Student: The target is an alkyl hydroperoxide reductase protein from Nitrososphaerota: MSAVIGEKVPNFGVSEWVQGAPTNFDQEKDHIVLVEVFQVNCPGCFMHALPEAIEIYNKYKDEGVRVIGIATAFEDFDKNTLDNLKMLAETGEVVGETKSAFQMSGQLQEGNKLPYKIPFPLAIKEF

The starting binder is a 120-residue nanobody: QVQLVESGGGLVQPGGSLRLSCAASGFTFGSNFMSWVRQAPGEGFEWVSSIYYHNLTFDGDSAKGRFTTSRDDAKNTLYLQMSNLQPEDTGVYYCATIENWRRGQPSYSWGQGTQVTVSS

Predicted complex (target, then binder):
């Protein structure tokens, strides 16, 4: 996060929200916010990090804790895309190595979909 | 080294119950997802259920309403409580996890399985 004194605090460094209502640091100032940064093409993100964030969301959402997911790309730029994040959010469909990991474990649902839904807001990182 | 050892299988009559256990070692159990997978005679592998982290569980179609997946992190043990068992549930039940996953080369581990037979 970066901010300039005297200006409105930036929007978590994201360019588009694909799931949930858009938010920013000012709107969340009275809440504990868990920011889960992930890549769409990332087995560990979907096998470990996101399930942990979902459990925290489910347990604490009525106690003032907010969870948001921010999709980024630092590799696999052809798979870590806005279009694939939208597909994930809209249909649950996964791609690449994420798809392969769920396929190998037998968890991949019809249509190459995750066996679970992400219940919190999702946005893509501004670059 | 990941080790997974299933137990608790056996012969049961239709409508009966069994509790399967999976003793795990060689990895950080509490932070890793665990799955139950089964194989009926002459069939491929079928995903039964997964548990993520502490209590986040997802069930395959065959398990919904009849099987409950749980874990005891203090004992490094995964459980599958099966009820209302039917002959179609006969097979070898494996616990499984993915470790050391890498781009393009996930590392998949499972045990040797425990036999469940549902028969009159």
């Amino acid at each position: 996060m970066s901010a300039v004194i005297g200006e409105k605090v930036p929007n978590f460094g994201v360019s588009e929200w694909v799931q949930g209502a858009p938010t920013n640091f000012d709107q969340e100032k009275d809440h504990i916010v868990l920011v889960e940064v992930f890549q769409v093409n990332c087995p560990g993100c979907f096998m470990h990090a996101l399930p942990e964030a979902i459990e925290i969301y489910n347990k604490y959402k009525d106690e003032g804790v907010r969870v948001i997911g921010i999709a980024t790309a630092f590799e696999d730029f052809d798979k870590n895309t806005l279009d694939n994040l939208k597909m994930l959010a809209e249909t649950g469909e996964v791609v690449g190595e994420t798809k392969s990991a769920f396929q190998m474990s037998g968890q991949l649902q019809e249509g190459n979909k995750l066996p679970y839904k992400i219940p919190f807001p999702l946005a893509i990182k501004e670059f | 080294q990941v080790q997974l050892v299933e137990s608790g299988g056996g012969l049961v009559q239709p409508g009966g119950s069994l509790r399967l256990s999976c003793a795990a070692s060689g990895f950080t159990f509490g932070s890793n997802f665990m799955s139950w997978v089964r194989q009926a005679p002459g069939e491929g592998f079928e995903w039964v259920s997964s548990i993520y982290y502490h209590n986040l569980t997802f069930d395959g179609d065959s398990a919904k309403g009849r099987f409950t997946t749980s874990r005891d992190d203090a004992k490094n043990t995964l459980y599958l409580q099966m009820s209302n068992l039917q002959p179609e549930d006969t097979g070898v039940y494996y616990c499984a996890t993915i470790e050391n996953w890498r781009r393009g080369q996930p590392s998949y581990s499972w045990g040797q399985g425990t036999q469940v037979t549902v028969s009159s």

Where is the site?

Tutor: It spans the target's helical stretches from Pro43 to Asn58 and Ala101 to Ser105, plus loop residues from Gly106 to Tyr116. Numbering is sequential along each chain, without an antibody scheme. Every structure and binding effect here is computed, not measured.

Student: Each step is compared with the best design so far, the reference. The start has no reliable pose, so its contacts are unknown. Would changing its CDR1 asparagine 32 to tyrosine and phenylalanine 33 to leucine make predicted binding weaker or stronger?

Tutor: Weaker, most likely. An aromatic ring effectively moves one position, but there is no dependable pose to explain the loss.

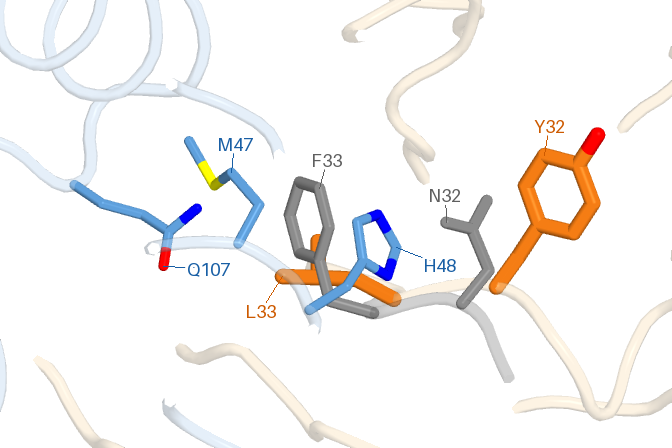
Asparagine 32 to tyrosine and phenylalanine 33 to leucine, with old side chains gray, new ones orange, and target Met47, His48 and Gln107 blue. In every panel, a dashed line is a polar contact in that particular model; a bond that most other predictions lack is treated as absent in the text.

Student: Is modelled binding lower or higher after phenylalanine 33 to leucine with serine 35 to glycine?

Tutor: Lower, by prediction. Both CDR1 residues shrink, and the binder's placement stays uncertain.

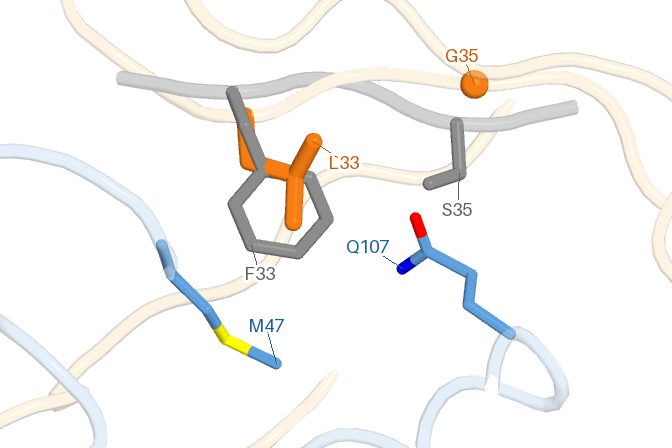
Phenylalanine 33 to leucine and serine 35 to glycine, with target Met47 and Gln107.

Student: Say what serine 50 to phenylalanine, in CDR2, does to the interaction.

Tutor: It is predicted to loosen it. A bulky ring may fit poorly where a small hydroxyl sits, though no trustworthy pose shows this.

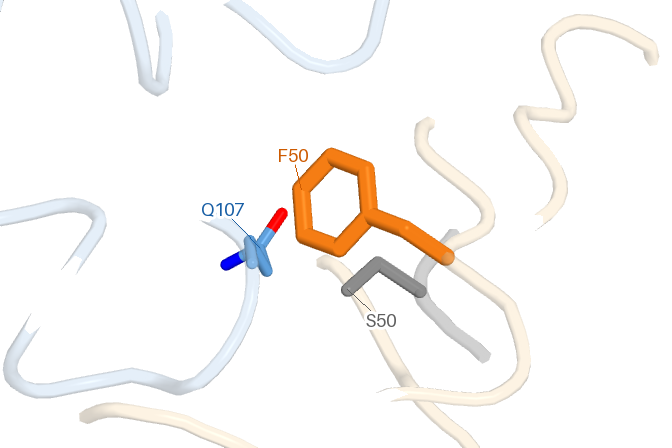
Serine 50 to phenylalanine, with target Gln107.

Student: Is the variant with tyrosine 52 to arginine and leucine 56 to serine predicted to bind weaker or stronger?

Tutor: Weaker, most likely. CDR2 trades two packing side chains for polar ones, which may hurt, but the contacts remain unknown.

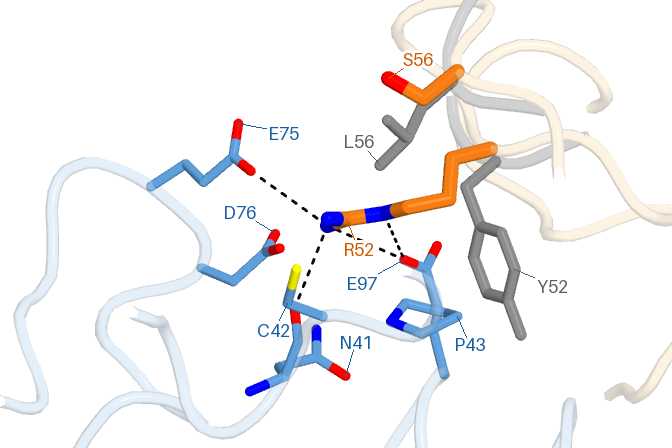
Tyrosine 52 to arginine and leucine 56 to serine, with the old binder laid onto the new pose near target Asn41, Cys42, Pro43 and Glu75.

Student: Is predicted binding lower or higher after serine 31 to threonine in CDR1 and histidine 54 to isoleucine in CDR2?

Tutor: Lower, as modelled, again with no settled pose to say why.

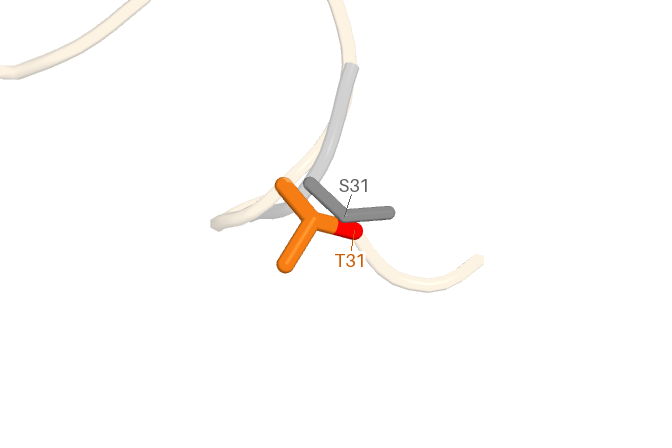
Serine 31 to threonine, with no target residue close enough to draw.

Student: What does tyrosine 53 to proline, in CDR2, do to the interaction?

Tutor: It tightens the predicted interaction greatly, and this variant becomes the reference. The binder now has a defined pose, yet Pro53 makes no lasting contact with the target. Proline restricts the backbone, so it may shape CDR2 to present its neighbours; removing the tyrosine's bulk could also help.

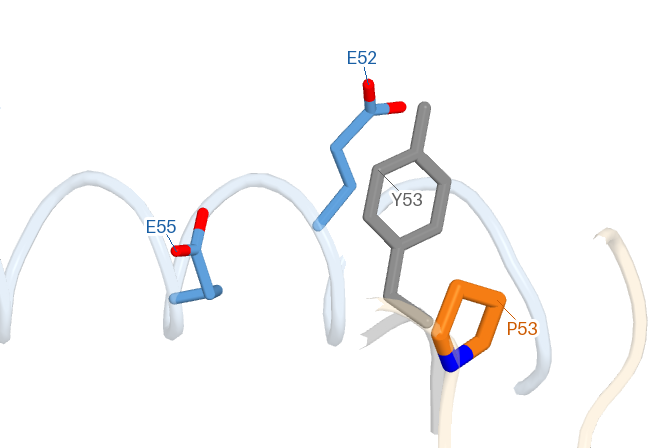
Tyrosine 53 to proline, with target Glu52 and Glu55.

Student: In this reference, Phe33 rests against target Met47, Ser105 and Gln107, while CDR3's Gln105 has no steady partner. Would phenylalanine 33 to alanine with glutamine 105 to isoleucine make computed binding weaker or stronger?

Tutor: Much weaker, most likely, and the pose becomes uncertain. Losing the ring's packing without compensation may matter, but so may the new isoleucine.

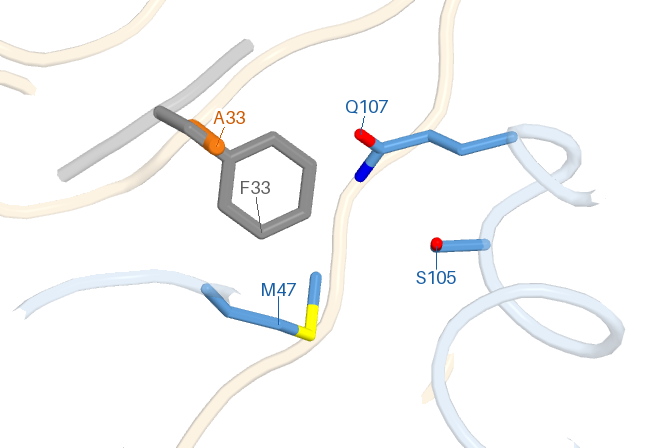
Phenylalanine 33 to alanine, with target Met47, Ser105 and Gln107.

Student: Binder Leu56 lies against target Pro51 and Ile54, and CDR3's Arg103 holds no stable contact. Is modelled binding lower or higher after leucine 56 to phenylalanine and arginine 103 to lysine?

Tutor: Far lower in the prediction, with no reliable pose. The ring may be too bulky for that hydrophobic patch, although the lysine's effect cannot be separated.

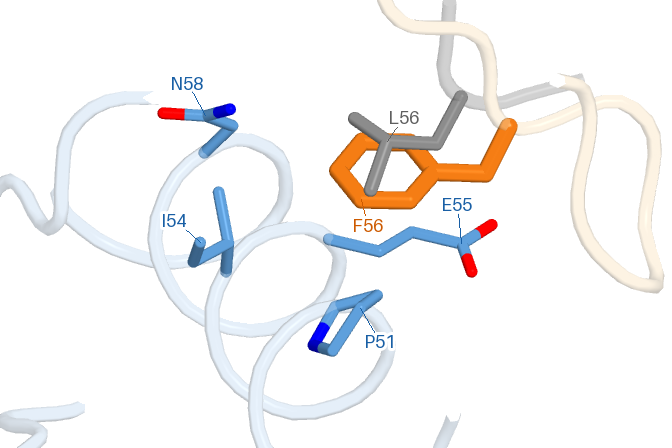
Leucine 56 to phenylalanine, with target Pro51, Ile54, Glu55 and Asn58.

Student: Binder Ser50 hydrogen-bonds to target Gln107, and CDR3's Tyr108 covers target Ala101 and Met104. Say what serine 50 to arginine with tyrosine 108 to serine does.

Tutor: It is expected to loosen the interaction sharply, leaving the placement unclear. A long, charged arginine probably cannot reproduce serine's close hydrogen bond, though either change could be responsible.

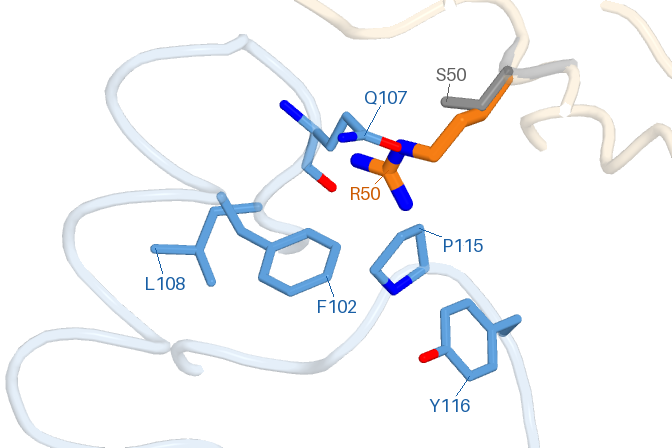
Serine 50 to arginine, laid onto the reference's pose near target Phe102, Gln107 and Tyr116.

Student: Binder Ser31 grazes target His48, and CDR3's Trp101 sits on target Gly44. Is the variant with serine 31 to aspartate and tryptophan 101 to aspartate expected to bind weaker or stronger?

Tutor: Much weaker, most likely, without a defined pose. Two carboxylates may be costly to bring near this largely nonpolar surface.

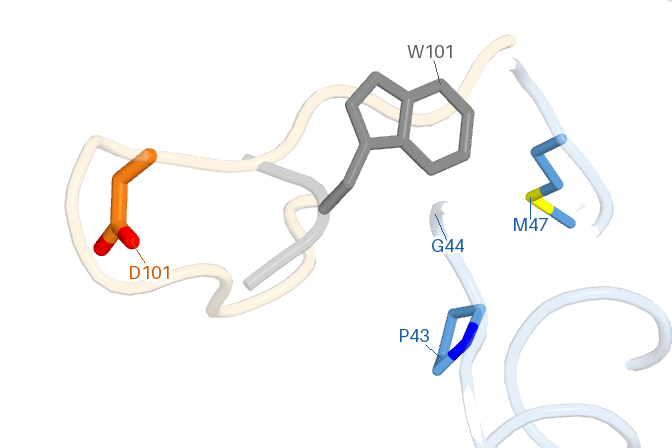
Tryptophan 101 to aspartate, laid onto the reference's pose near target Pro43, Gly44 and Met47.

Student: In CDR3, Ile98 touches target Met47, Ala101 and Ser105, and Tyr108 still meets Ala101 and Met104. Is predicted binding lower or higher after isoleucine 98 to leucine and tyrosine 108 to leucine?

Tutor: Lower, as computed. Leu98 keeps Met47 and Ala101 but swaps Ser105 for Met104, while Leu108 only brushes Met104 and Ser105. Binder Ser35 and Trp110 lose hydrogen bonds to the target backbone, and Val37 leaves target Gly106, suggesting that the binder seats differently.

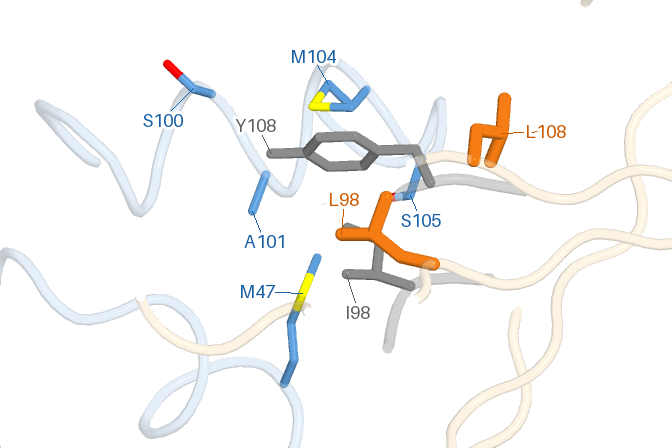
Isoleucine 98 to leucine and tyrosine 108 to leucine, with target Met47, Ala101, Met104 and Ser105.

Student: CDR2's Phe58 leans on target Tyr116, and Ile98 has its original partners. What do phenylalanine 58 to tyrosine and isoleucine 98 to valine do?

Tutor: They loosen the modelled interaction greatly, and no clear pose remains. One adds a hydroxyl and the other removes a carbon, so at least one position seems to need a close fit.

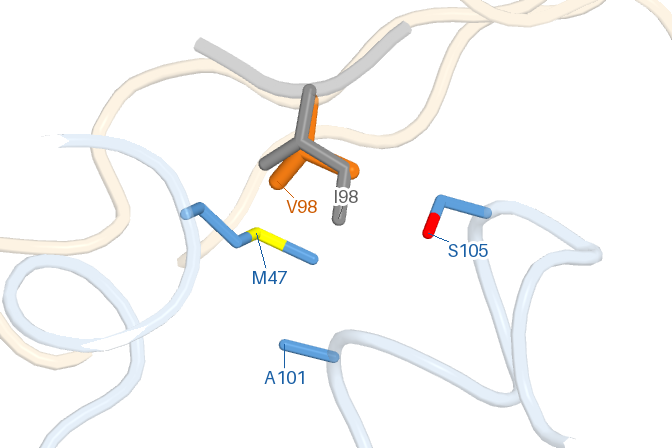
Isoleucine 98 to valine, with target Met47, Ala101 and Ser105.

Student: Binder Tyr52 presses on target Met47 and Pro51 and hydrogen-bonds to Gln107; Arg103 remains unpartnered. Would tyrosine 52 to methionine with arginine 103 to histidine make predicted binding weaker or stronger?

Tutor: Much weaker, most likely, with the pose unresolved. Methionine offers neither ring nor hydroxyl, a plausible cause, though the histidine may contribute.

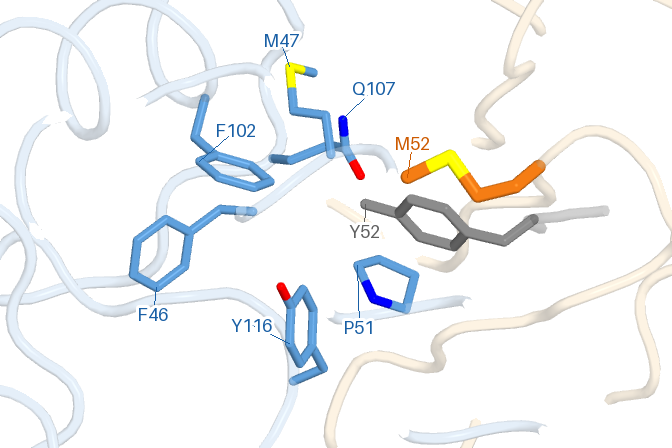
Tyrosine 52 to methionine, with target Met47, Pro51 and Gln107.

Student: From those same contacts, is computed binding lower or higher after tyrosine 52 to phenylalanine and arginine 103 to threonine?

Tutor: Far lower, by prediction. Phe52 keeps the packing but loses the bond to Gln107, and Thr103 finds no steady partner. That points to the hydroxyl, although an indirect role for Arg103 remains possible.

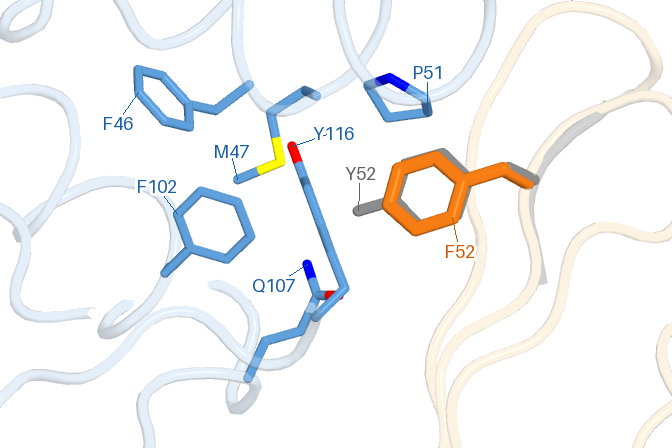
Tyrosine 52 to phenylalanine, with target Met47, Pro51 and Gln107.

Student: Binder His54 lies against target Glu55, and Tyr108 against Ala101 and Met104. Say what histidine 54 to leucine with tyrosine 108 to alanine does.

Tutor: It tightens the predicted interaction, and both changes join Pro53 in the reference. Leu54 only skims Glu55, Ala108 keeps Met104, and binder Ile98 now reaches Met104 too. The smaller alanine may let that helix settle closer, but neither change is tested alone.

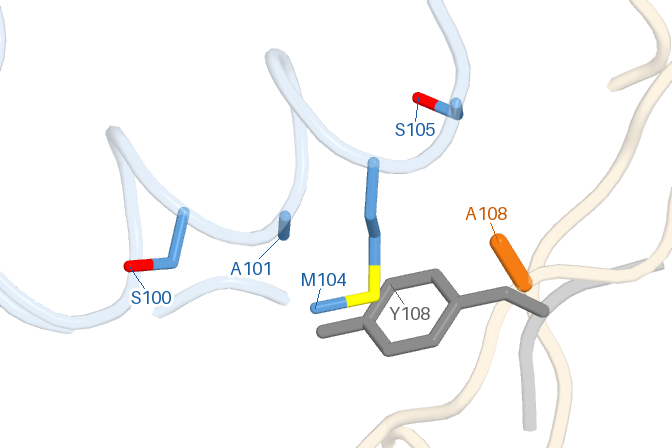
Tyrosine 108 to alanine, with target Ala101, Met104 and Ser105.

Student: Binder Phe33 still contacts target Met47, Ser105 and Gln107, while CDR3's Asn100 touches nothing consistently. Is the variant with phenylalanine 33 to alanine and asparagine 100 to valine predicted to bind weaker or stronger?

Tutor: Stronger, most likely, so both are kept. Ala33 makes no steady contact, but Val100 nestles against target Pro43, Gly44 and Met47. Binder Trp47, Ile98 and Trp101 lose touch with target Gly106, Met104 and Gly44, respectively. Since Ala33 also appears in an earlier losing pair, valine's new hydrophobic packing plausibly outweighs these losses.

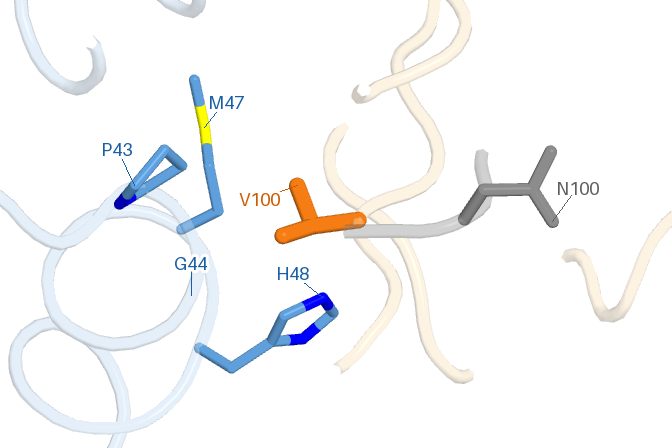
Asparagine 100 to valine, with target Pro43, Gly44, Met47 and His48.

Student: Which design is best overall?

Tutor: The one carrying Ala33, Pro53, Leu54, Val100 and Ala108, with a confidently modelled interface and far better predicted binding than the start: QVQLVESGGGLVQPGGSLRLSCAASGFTFGSNAMSWVRQAPGEGFEWVSSIYPLNLTFDGDSAKGRFTTSRDDAKNTLYLQMSNLQPEDTGVYYCATIEVWRRGQPSASWGQGTQVTVSS

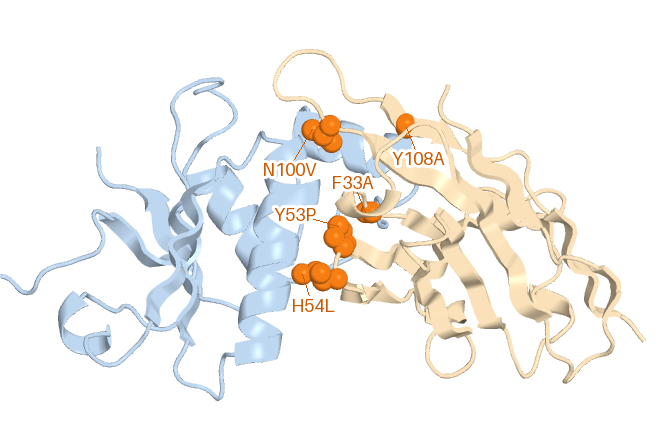
The final complex, with the target pale blue, the binder pale orange and side chains that differ from the start as orange spheres.

Student: What does this target want from a binder?

Tutor: The predictions favor closely fitted nonpolar packing with a few hydrogen bonds. In CDR2, they favor proline at 53, small Ser50 and aromatic Tyr52 offering hydroxyls to target Gln107, Leu56 against target Pro51 and Ile54, and Phe58 against target Tyr116. In CDR3, they favor branched Ile98 and Val100 around target Met47, with small Ala108 beside Met104. Framework Val37, Trp47 and Trp110 cover the target loop from Gly106 onward, while Trp110 bonds to the backbone of target Met104, and Ser31's backbone to target His48.

They disfavor bulk at binder position 50. On the less certain evidence of paired changes, they also disfavor losing the hydroxyl at 52, adding aspartates at 31 and 101, and even conservative swaps at 56, 58 and 98.